The target is a TfoX N-terminal domain-containing protein.

Target sequence: MATSKEGKDFILEQTSLLDCVTARPMMGEYLLYNDGLLFGGIYDERLLVKIVPENEKYNMEEVIPYKGAKPMYHLEETWNRELVRDIILDTCKGLPINTKK

Starting nanobody, numbered sequentially along the chain: DVQLVESGGGLVQPGGSLRLSCAASGFNFKNYHMGWFRQAPGKEREFIGAILAGGGYVYYAVSEKGRFTISRDNSKNTLYLQMNSLRPEDTAVYYCAATDEDNLGFDYDDGYDYWGQGTLVTVSS

The two are predicted to dock like this:
Amino acid sequence: MATSKEGKDFILEQTSLLDCVTARPMMGEYLLYNDGLLFGGIYDERLLVKIVPENEKYNMEEVIPYKGAKPMYHLEETWNRELVRDIILDTCKGLPINTKK
Amino acid sequence: DVQLVESGGGLVQPGGSLRLSCAASGFNFKNYHMGWFRQAPGKEREFIGAILAGGGYVYYAVSEKGRFTISRDNSKNTLYLQMNSLRPEDTAVYYCAATDEDNLGFDYDDGYDYWGQGTLVTVSS
């Protein structure tokens, strides 16, 4: 499984309503941060977000990002930038304030 | 208090083998990803590999080239690194580290919460 640079760039463009989303390469995939908070990643060209109570309302499909990982939610409607923004913000609300450096 | 203590380092001849252990306490070991890192003199610390919480899947750095095996024993709260076919360039201080099972970036050292003090491995004739 892998994510191309082009796939990563496209997904980052879909997060453009947020000012501080960044990507960090990780074993052929990408980690995603919002203002330093790790909320998900890009795995096999798919935008995945961590599962939290705050994002259950979006009825996203659970997927396993890599062998041995916990499930994540697949944000399928990446073309809808307002939805992408809302899901990422709600995901971050449900995460502990646990900034890694 | 969380504690990670590496042991098993020492002097070994090229081509030899060495098994490192990392004894963990003070946290729920089975819920943590465990990683091995090393730092050679004058070099940046580099990722060797990690064994994930739960299912025990192991991910190795590309540069490792199949000579090292990571395992864990959750009943003993112990992480292991088996090193075979050792070379002089493997000379380094070897560190174990622990990060929460929700950390997706387990190949980056800045994501690890707890670190051991390191154990020196010297590969020389």
């Amino acid at each position: 499984m892998a994510t191309s640079k082009e796939g990563k760039d496209f997904i980052l463009e879909q997060t453009s309503l947020l000012d501080c989303v960044t990507a960090r390469p990780m074993m052929g995939e990408y980690l995603l941060y919002n203002d330093g908070l790790l909320f998900g990643g890009i795995y096999d060209e798919r935008l995945l977000v961590k599962i939290v109570p705050e994002n259950e309302k979006y009825n996203m499909e659970e997927v396993i990002p890599y062998k041995g990982a916990k499930p994540m939610y697949h944000l399928e409607e990446t073309w809808n930038r307002e939805l992408v923004r809302d899901i990422i913000l709600d995901t971050c609300k449900g995460l502990p304030i646990n900034t890694k450096k | 208090d969380v504690q990670l203590v590496e042991s098993g380092g020492g002097l070994v001849q090229p081509g030899g083998s060495l098994r490192l252990s990392c004894a963990a306490s003070g946290f729920n070991f089975k819920n943590y990803h465990m990683g091995w890192f090393r730092q050679a003199p004058g070099k940046e610390r580099e990722f060797i590999g990690a064994i994930l919480a739960g299912g025990g899947y192991v991910y190795y750095a590309v540069s490792e080239k199949g000579r090292f095996t990571i395992s864990r024993d959750n009943s003993k709260n112990t992480l292991y690194l088996q090193m075979n076919s050792l070379r002089p360039e493997d000379t380094a201080v070897y560190y174990c580290a622990a990060t929460d099972e929700d950390n997706l970036g387990f190949d980056y050292d800045d994501g690890y919460d707890y670190w051991g003090q390191g154990t020196l491995v010297t590969v020389s004739s």

All structures and binding outcomes here are predictions, with no experimental measurements behind them.

The first step mutated Leu104 to Pro in the binder's CDR3 and was predicted to destabilize the complex. The leucine had rested against target Leu38, Gly40, Lys50 and Met72, whereas the proline variant could not be placed reliably. Proline has less reach and restricts the backbone, and either effect could have been responsible. The starting design remained the reference, the best design so far and the basis for the next mutation.

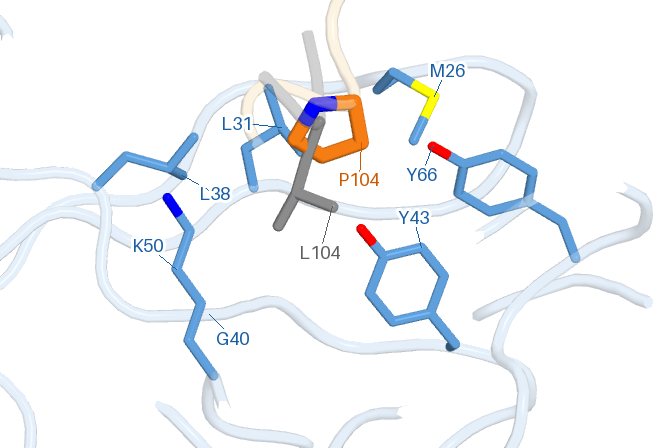
Leu104 to Pro, with the old side chain in gray, the new one in orange and target residues, including Leu38, Gly40 and Lys50, in blue. Here and below, any dashes link polar atoms that lie close in one sampled model; the discussion ignores those that don't recur across predictions.

Mutating Tyr57 to Gln in CDR2 was computed to be unfavorable. The tyrosine had lain against Lys67 and Gly68 in a target loop, and with glutamine the binding arrangement was uncertain. A flat ring can cover the exposed backbone around a glycine, which a flexible amide probably did less well.

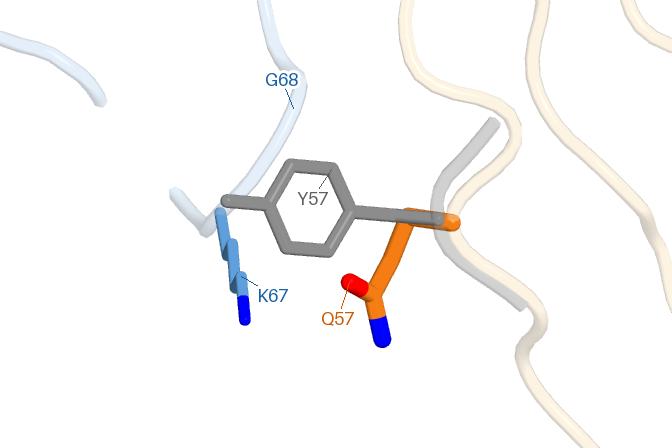
Tyr57 to Gln beside target Lys67 and Gly68.

With Asp107 to Pro in CDR3, the modelled interaction got weaker. The aspartate had contacted target Met26 and Met27, and no dependable structure emerged for the variant. Methionines offer no charge for an aspartate to pair with, so proline's constraint on the loop was a likelier cause than loss of the carboxylate.

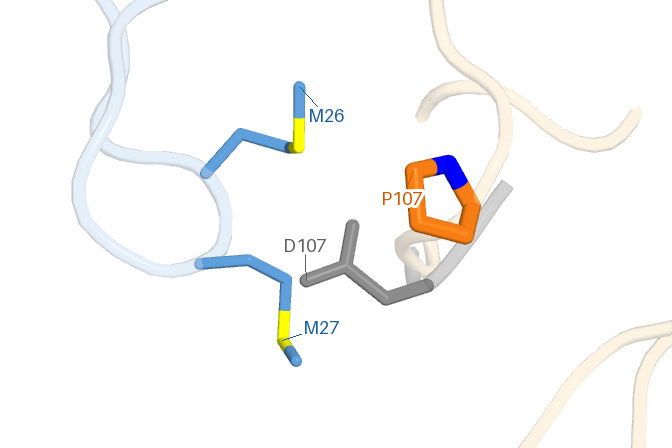
Asp107 to Pro near target Met26 and Met27.

Asn103 to Gln, also in CDR3, was inferior by the score. The asparagine had only grazed target Leu38 and Tyr66, yet lengthening it by a methylene group left the complex without a well-defined arrangement. Those faint contacts did not explain the loss, and the reference stayed unchanged.

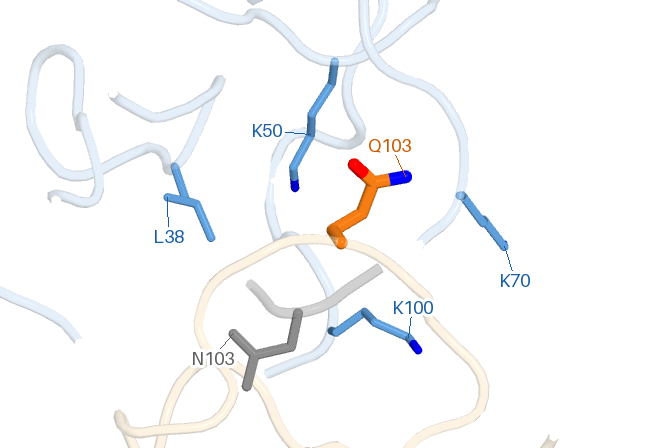
Asn103 to Gln with target Leu38, Lys50 and Lys70.

The next step, Gly111 to Glu in CDR3, was predicted to stabilize the complex greatly. Glycine had made no lasting contact. Glutamate formed a salt bridge with target Arg24 and a hydrogen bond to target Tyr33, both strand residues, while binder Leu104 gained contact with target Tyr66. A carboxylate suits a site that offers a positive charge beside a hydroxyl donor, and this pairing probably drove the gain. The variant became the reference.

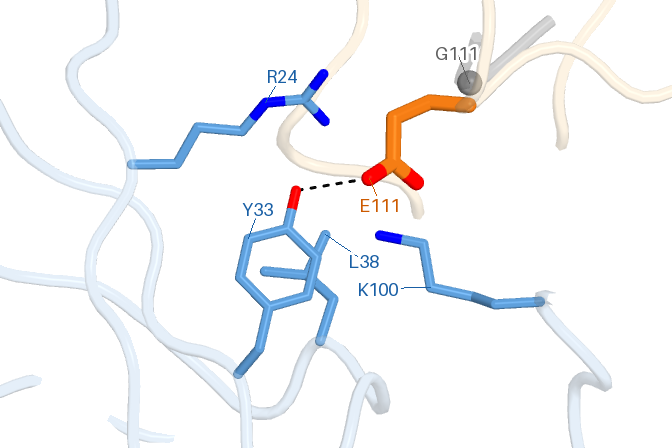
Gly111 to Glu with target Arg24, Tyr33 and Leu38.

On that background, Asp102 to Trp in CDR3 sharply decreased predicted affinity. The aspartate had lain against target Lys70 and formed a salt bridge with it, while its backbone hydrogen-bonded to target Lys50. The tryptophan variant had no trustworthy placement. Removing the charge and adding a bulky ring near these lysines may both have contributed.

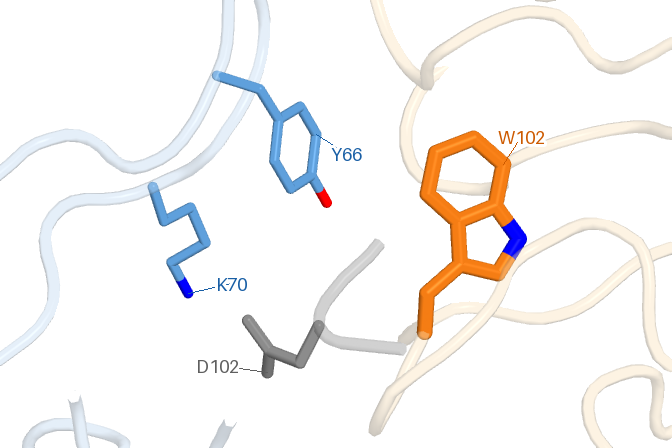
Asp102 to Trp, with the variant laid onto the earlier design's pose, near target Tyr66 and Lys70.

Tyr57 to Arg in CDR2 was computed to be strongly unfavorable. The ring's contact with target Lys67 and Gly68 gave way to an uncertain binding mode. Since glutamine had also fared poorly here, loss of the aromatic surface was the simplest common explanation. A positive charge next to target Lys67 may have added a penalty.

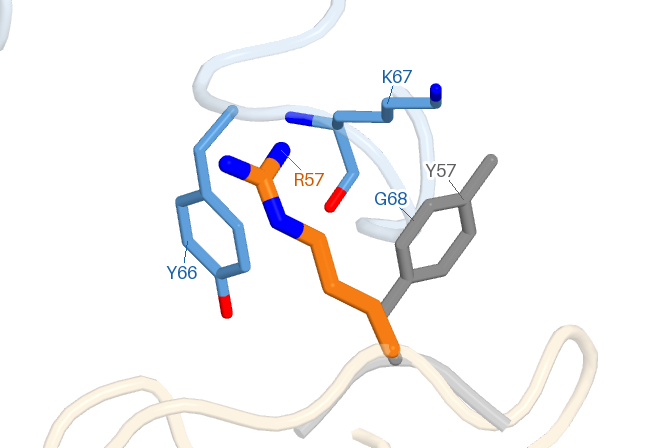
Tyr57 to Arg beside target Tyr66, Lys67 and Gly68.

Changing Gly54 to Tyr in CDR2 left predicted affinity essentially unchanged. The glycine had scarcely reached target Gly68, and the tyrosine settled against it. There was evidently room for a ring, but an added contact need not bring a net benefit. The reference kept Gly54.

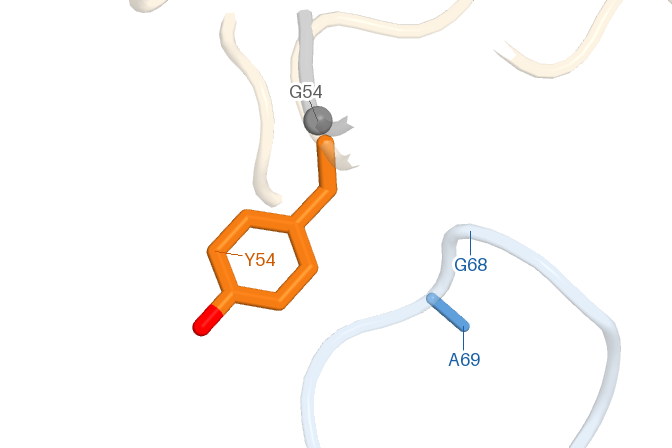
Gly54 to Tyr near target Gly68 and Ala69.

With Leu104 to Ile in CDR3, the modelled interaction got stronger. In the reference, leucine had contacted target Gly40, Lys50, Tyr66 and Met72. Isoleucine gave up Lys50, kept the others and added target Leu31 and Leu38. Branching closer to the backbone apparently fitted this hydrophobic patch better, even though the backbone hydrogen bond from binder Asp102 to target Lys50 was lost. Ile104 joined Glu111 in the reference.

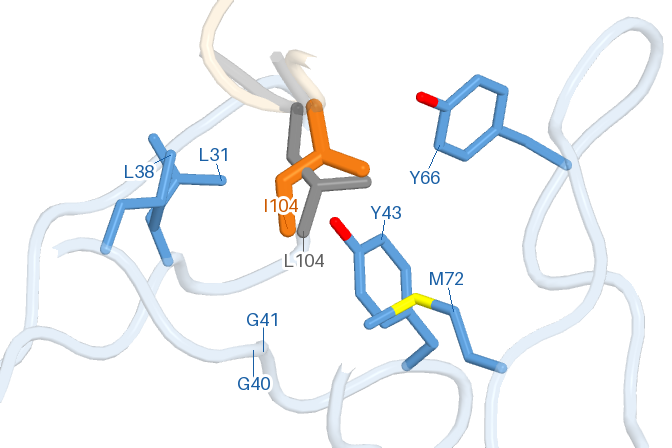
Leu104 to Ile among target Leu31, Leu38, Gly40, Tyr66 and Met72.

Asn103 to Ile in CDR3 was far inferior by the score. The asparagine had again been in only marginal contact with target Leu38 and Tyr66, and the variant could not be positioned with confidence. Both a longer amide and a branched hydrocarbon had now done poorly here. Asparagine may have helped to shape the loop, although its target contacts could not establish that.

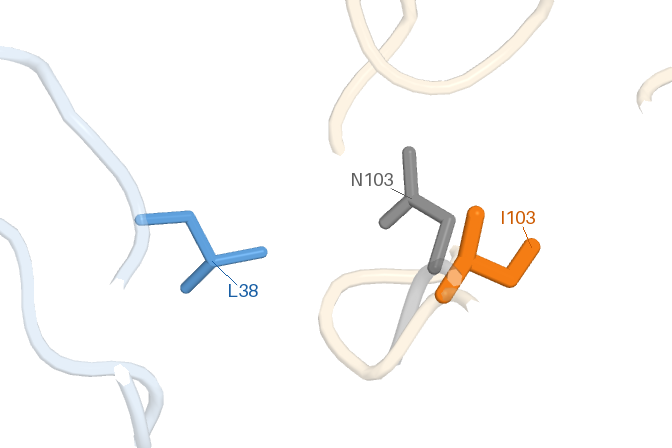
Asn103 to Ile next to target Leu38.

Mutating Asp107 to Gly in CDR3 increased predicted affinity. The aspartate had leaned on target Met26, which glycine only brushed, but neighboring binder Tyr108 gained contact with that methionine. Removing a charge from a nonpolar surface may have helped, as may a freer backbone that let the tyrosine settle. The latter would also fit the earlier loss with rigid proline. Gly107 was carried forward with Ile104 and Glu111.

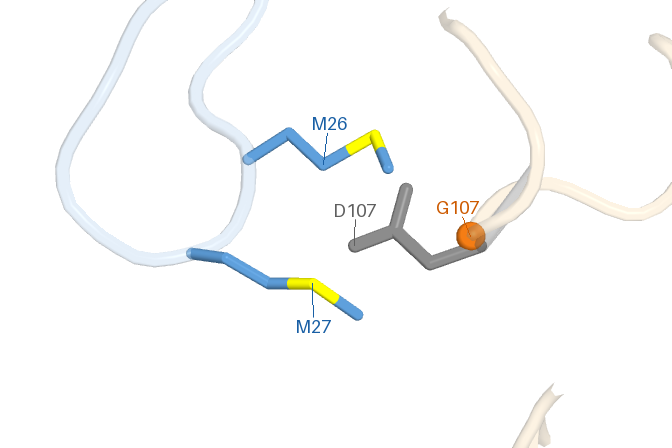
Asp107 to Gly near target Met26 and Met27.

Gly105 to Phe in CDR3 was predicted to destabilize the complex severely. The glycine had lightly touched target Met26, Leu31 and Leu38, and the phenylalanine variant gave no reliable arrangement. Those neighbors would suit a ring chemically, but the loop probably ran too close to the target's strands to leave room for one.

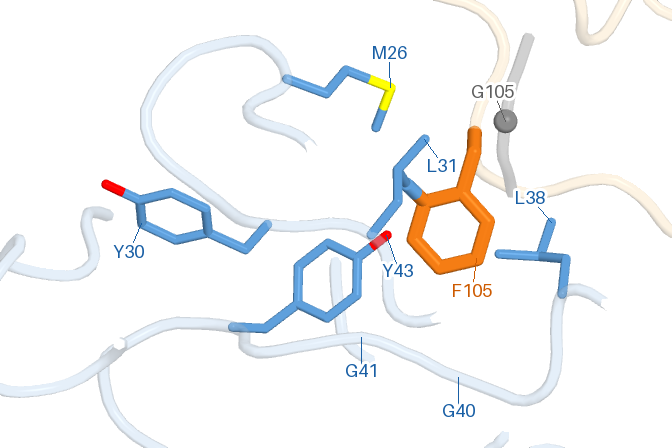
Gly105 to Phe with target Met26, Leu31, Leu38 and Tyr43.

The step from Tyr108 to Glu in CDR3 was computed to be unfavorable. Tyrosine had covered target Arg24, Pro25, Met26 and Leu31 and hydrogen-bonded to the Pro25 backbone. Glutamate retained contact with Arg24 and Leu31 and formed a salt bridge to the arginine, but binder Glu111 lost its own bridge to it. Binder Ile104 also picked up target Lys50. In effect, the variant seemed to swap one ion pair for another while giving up the ring's packing and hydrogen bond.

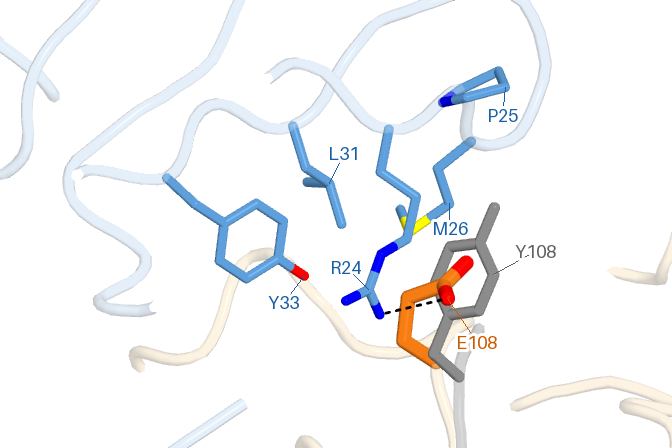
Tyr108 to Glu with target Arg24, Pro25, Met26 and Leu31.

Tyr108 to Ala, made from the same reference, decreased predicted affinity steeply. Of the tyrosine's partners, alanine reached only target Arg24, and the effects spread. Binder Glu101 lost its packing and salt bridge with target Lys70, and binder Asp109 replaced Glu111 in pairing with the arginine. New contacts from binder Val62 to target Met27 and from binder Ile104 to target Lys50 did not compensate. Together, the mutations at position 108 suggested that the tyrosine helped hold CDR3 in register.

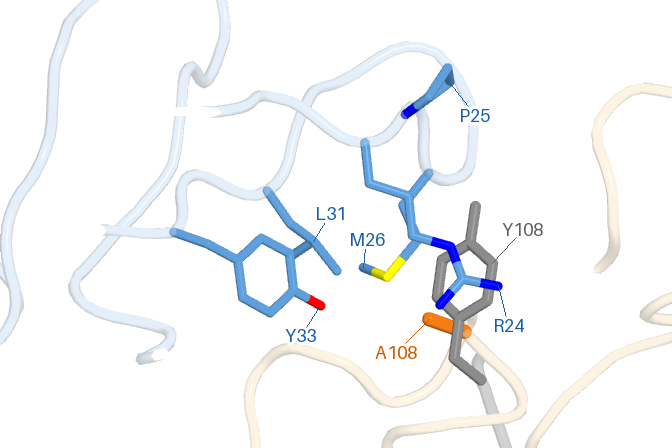
Tyr108 to Ala with target Arg24, Pro25, Met26 and Leu31.

With Phe106 to Leu in CDR3, the modelled interaction became much weaker. Phenylalanine had nestled against target Met26, Met27 and Tyr66. Leucine only skimmed Met26 and Tyr66, and binder Ile104 also lost contact with that tyrosine. Hydrophobicity alone seemed insufficient where a broad ring had spanned these residues.

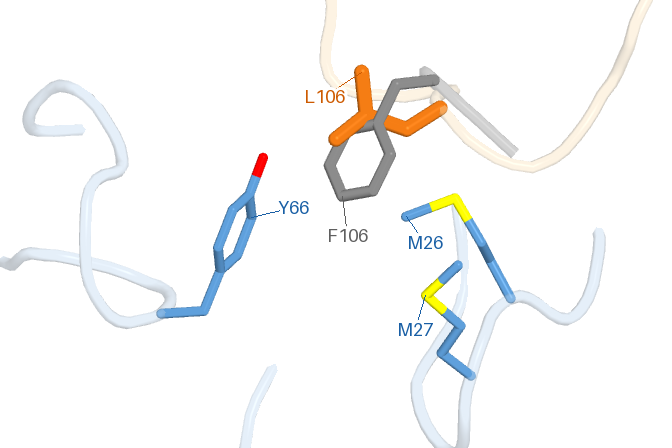
Phe106 to Leu among target Met26, Met27 and Tyr66.

Glu111 to Tyr in CDR3 was computed to be highly unfavorable. The new side chain still hydrogen-bonded to target Tyr33 and lay against target Tyr33, Leu38 and Lys101, but the salt bridge to target Arg24 was gone. Binder Ile104 meanwhile exchanged target Tyr66 for Lys50. Because the hydrogen bond survived, the result pointed to charge as the more important part of glutamate's contribution.

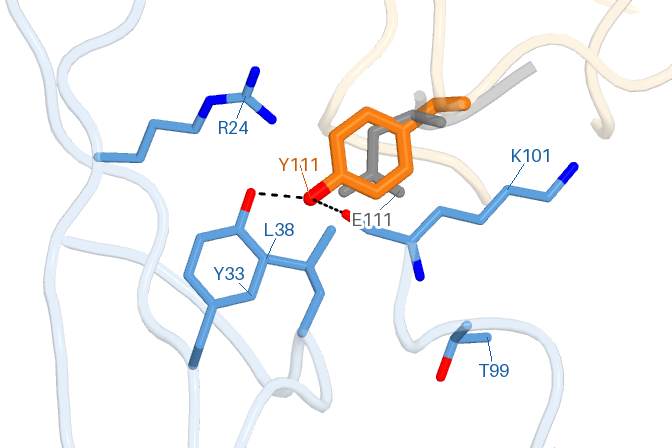
Glu111 to Tyr with target Arg24, Tyr33, Leu38 and Lys101.

Phe106 to Met in CDR3 was far inferior to the reference by the score. Methionine kept contact with target Met26 and Tyr66 but not Met27, and binder Ile104 again parted from target Tyr66. Both aliphatic replacements thus shared the same losses, suggesting that the ring reached Met27 while also supporting the packing nearby.

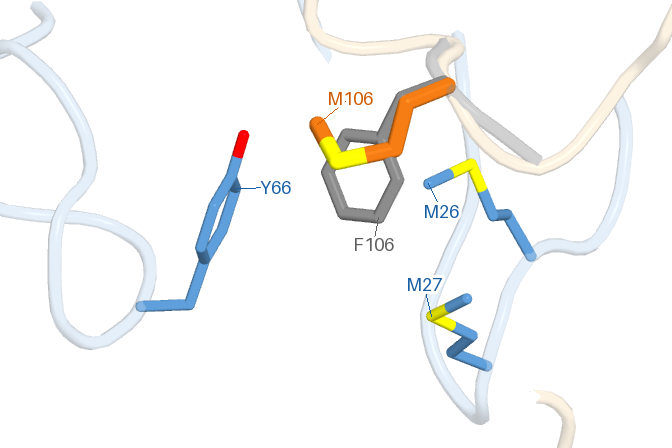
Phe106 to Met among target Met26, Met27 and Tyr66.

The best design overall combined Leu104 to Ile, Asp107 to Gly and Gly111 to Glu, and its predicted affinity was far above that of the start.

Final sequence: DVQLVESGGGLVQPGGSLRLSCAASGFNFKNYHMGWFRQAPGKEREFIGAILAGGGYVYYAVSEKGRFTISRDNSKNTLYLQMNSLRPEDTAVYYCAATDEDNIGFGYDDEYDYWGQGTLVTVSS

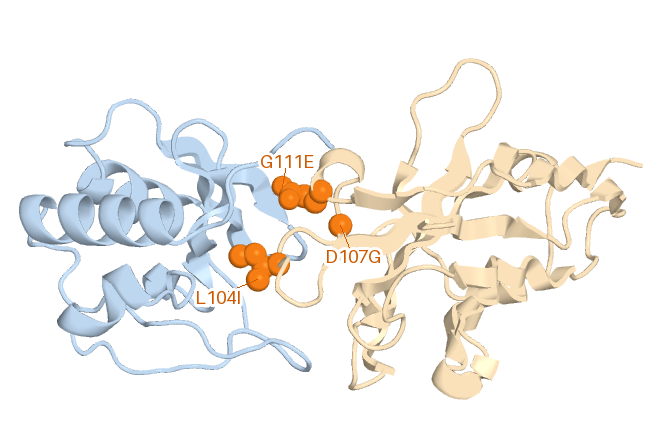
The whole final complex, with the target in pale blue, the binder in pale orange and the side chains that differ from the start as orange spheres.

For this target, the predictions favored a CDR3 with a closely fitted hydrophobic center and acidic flanks. In the center, isoleucine was the best residue tried at binder position 104, against target Leu31, Leu38, Gly40, Tyr66 and Met72. Position 106 called for phenylalanine across target Met26, Met27 and Tyr66, and position 108 for tyrosine, which covered strand residues and hydrogen-bonded to the backbone of target Pro25. On the flanks, binder Glu101 and Asp102 paired with target Lys70, and binder Asp110 and Glu111 with target Arg24, although only positions 102 and 111 were probed directly.

Outside CDR3, the predictions favored tyrosine at binder position 57 against target Lys67 and Gly68. Binder Leu52 and Tyr59 met the same loop, and framework Phe47 met target Met27, but none of these was varied. Among residues with little direct contact, the preferred choices were asparagine at binder position 103 and glycine at 105 and 107, probably for loop shape and clearance. The computed results argued against proline at 104 or 107, bulky rings at 102 or 105, replacing the aromatics at 57, 106 or 108 with nonaromatic side chains, and trading the charge at 111 for extra packing.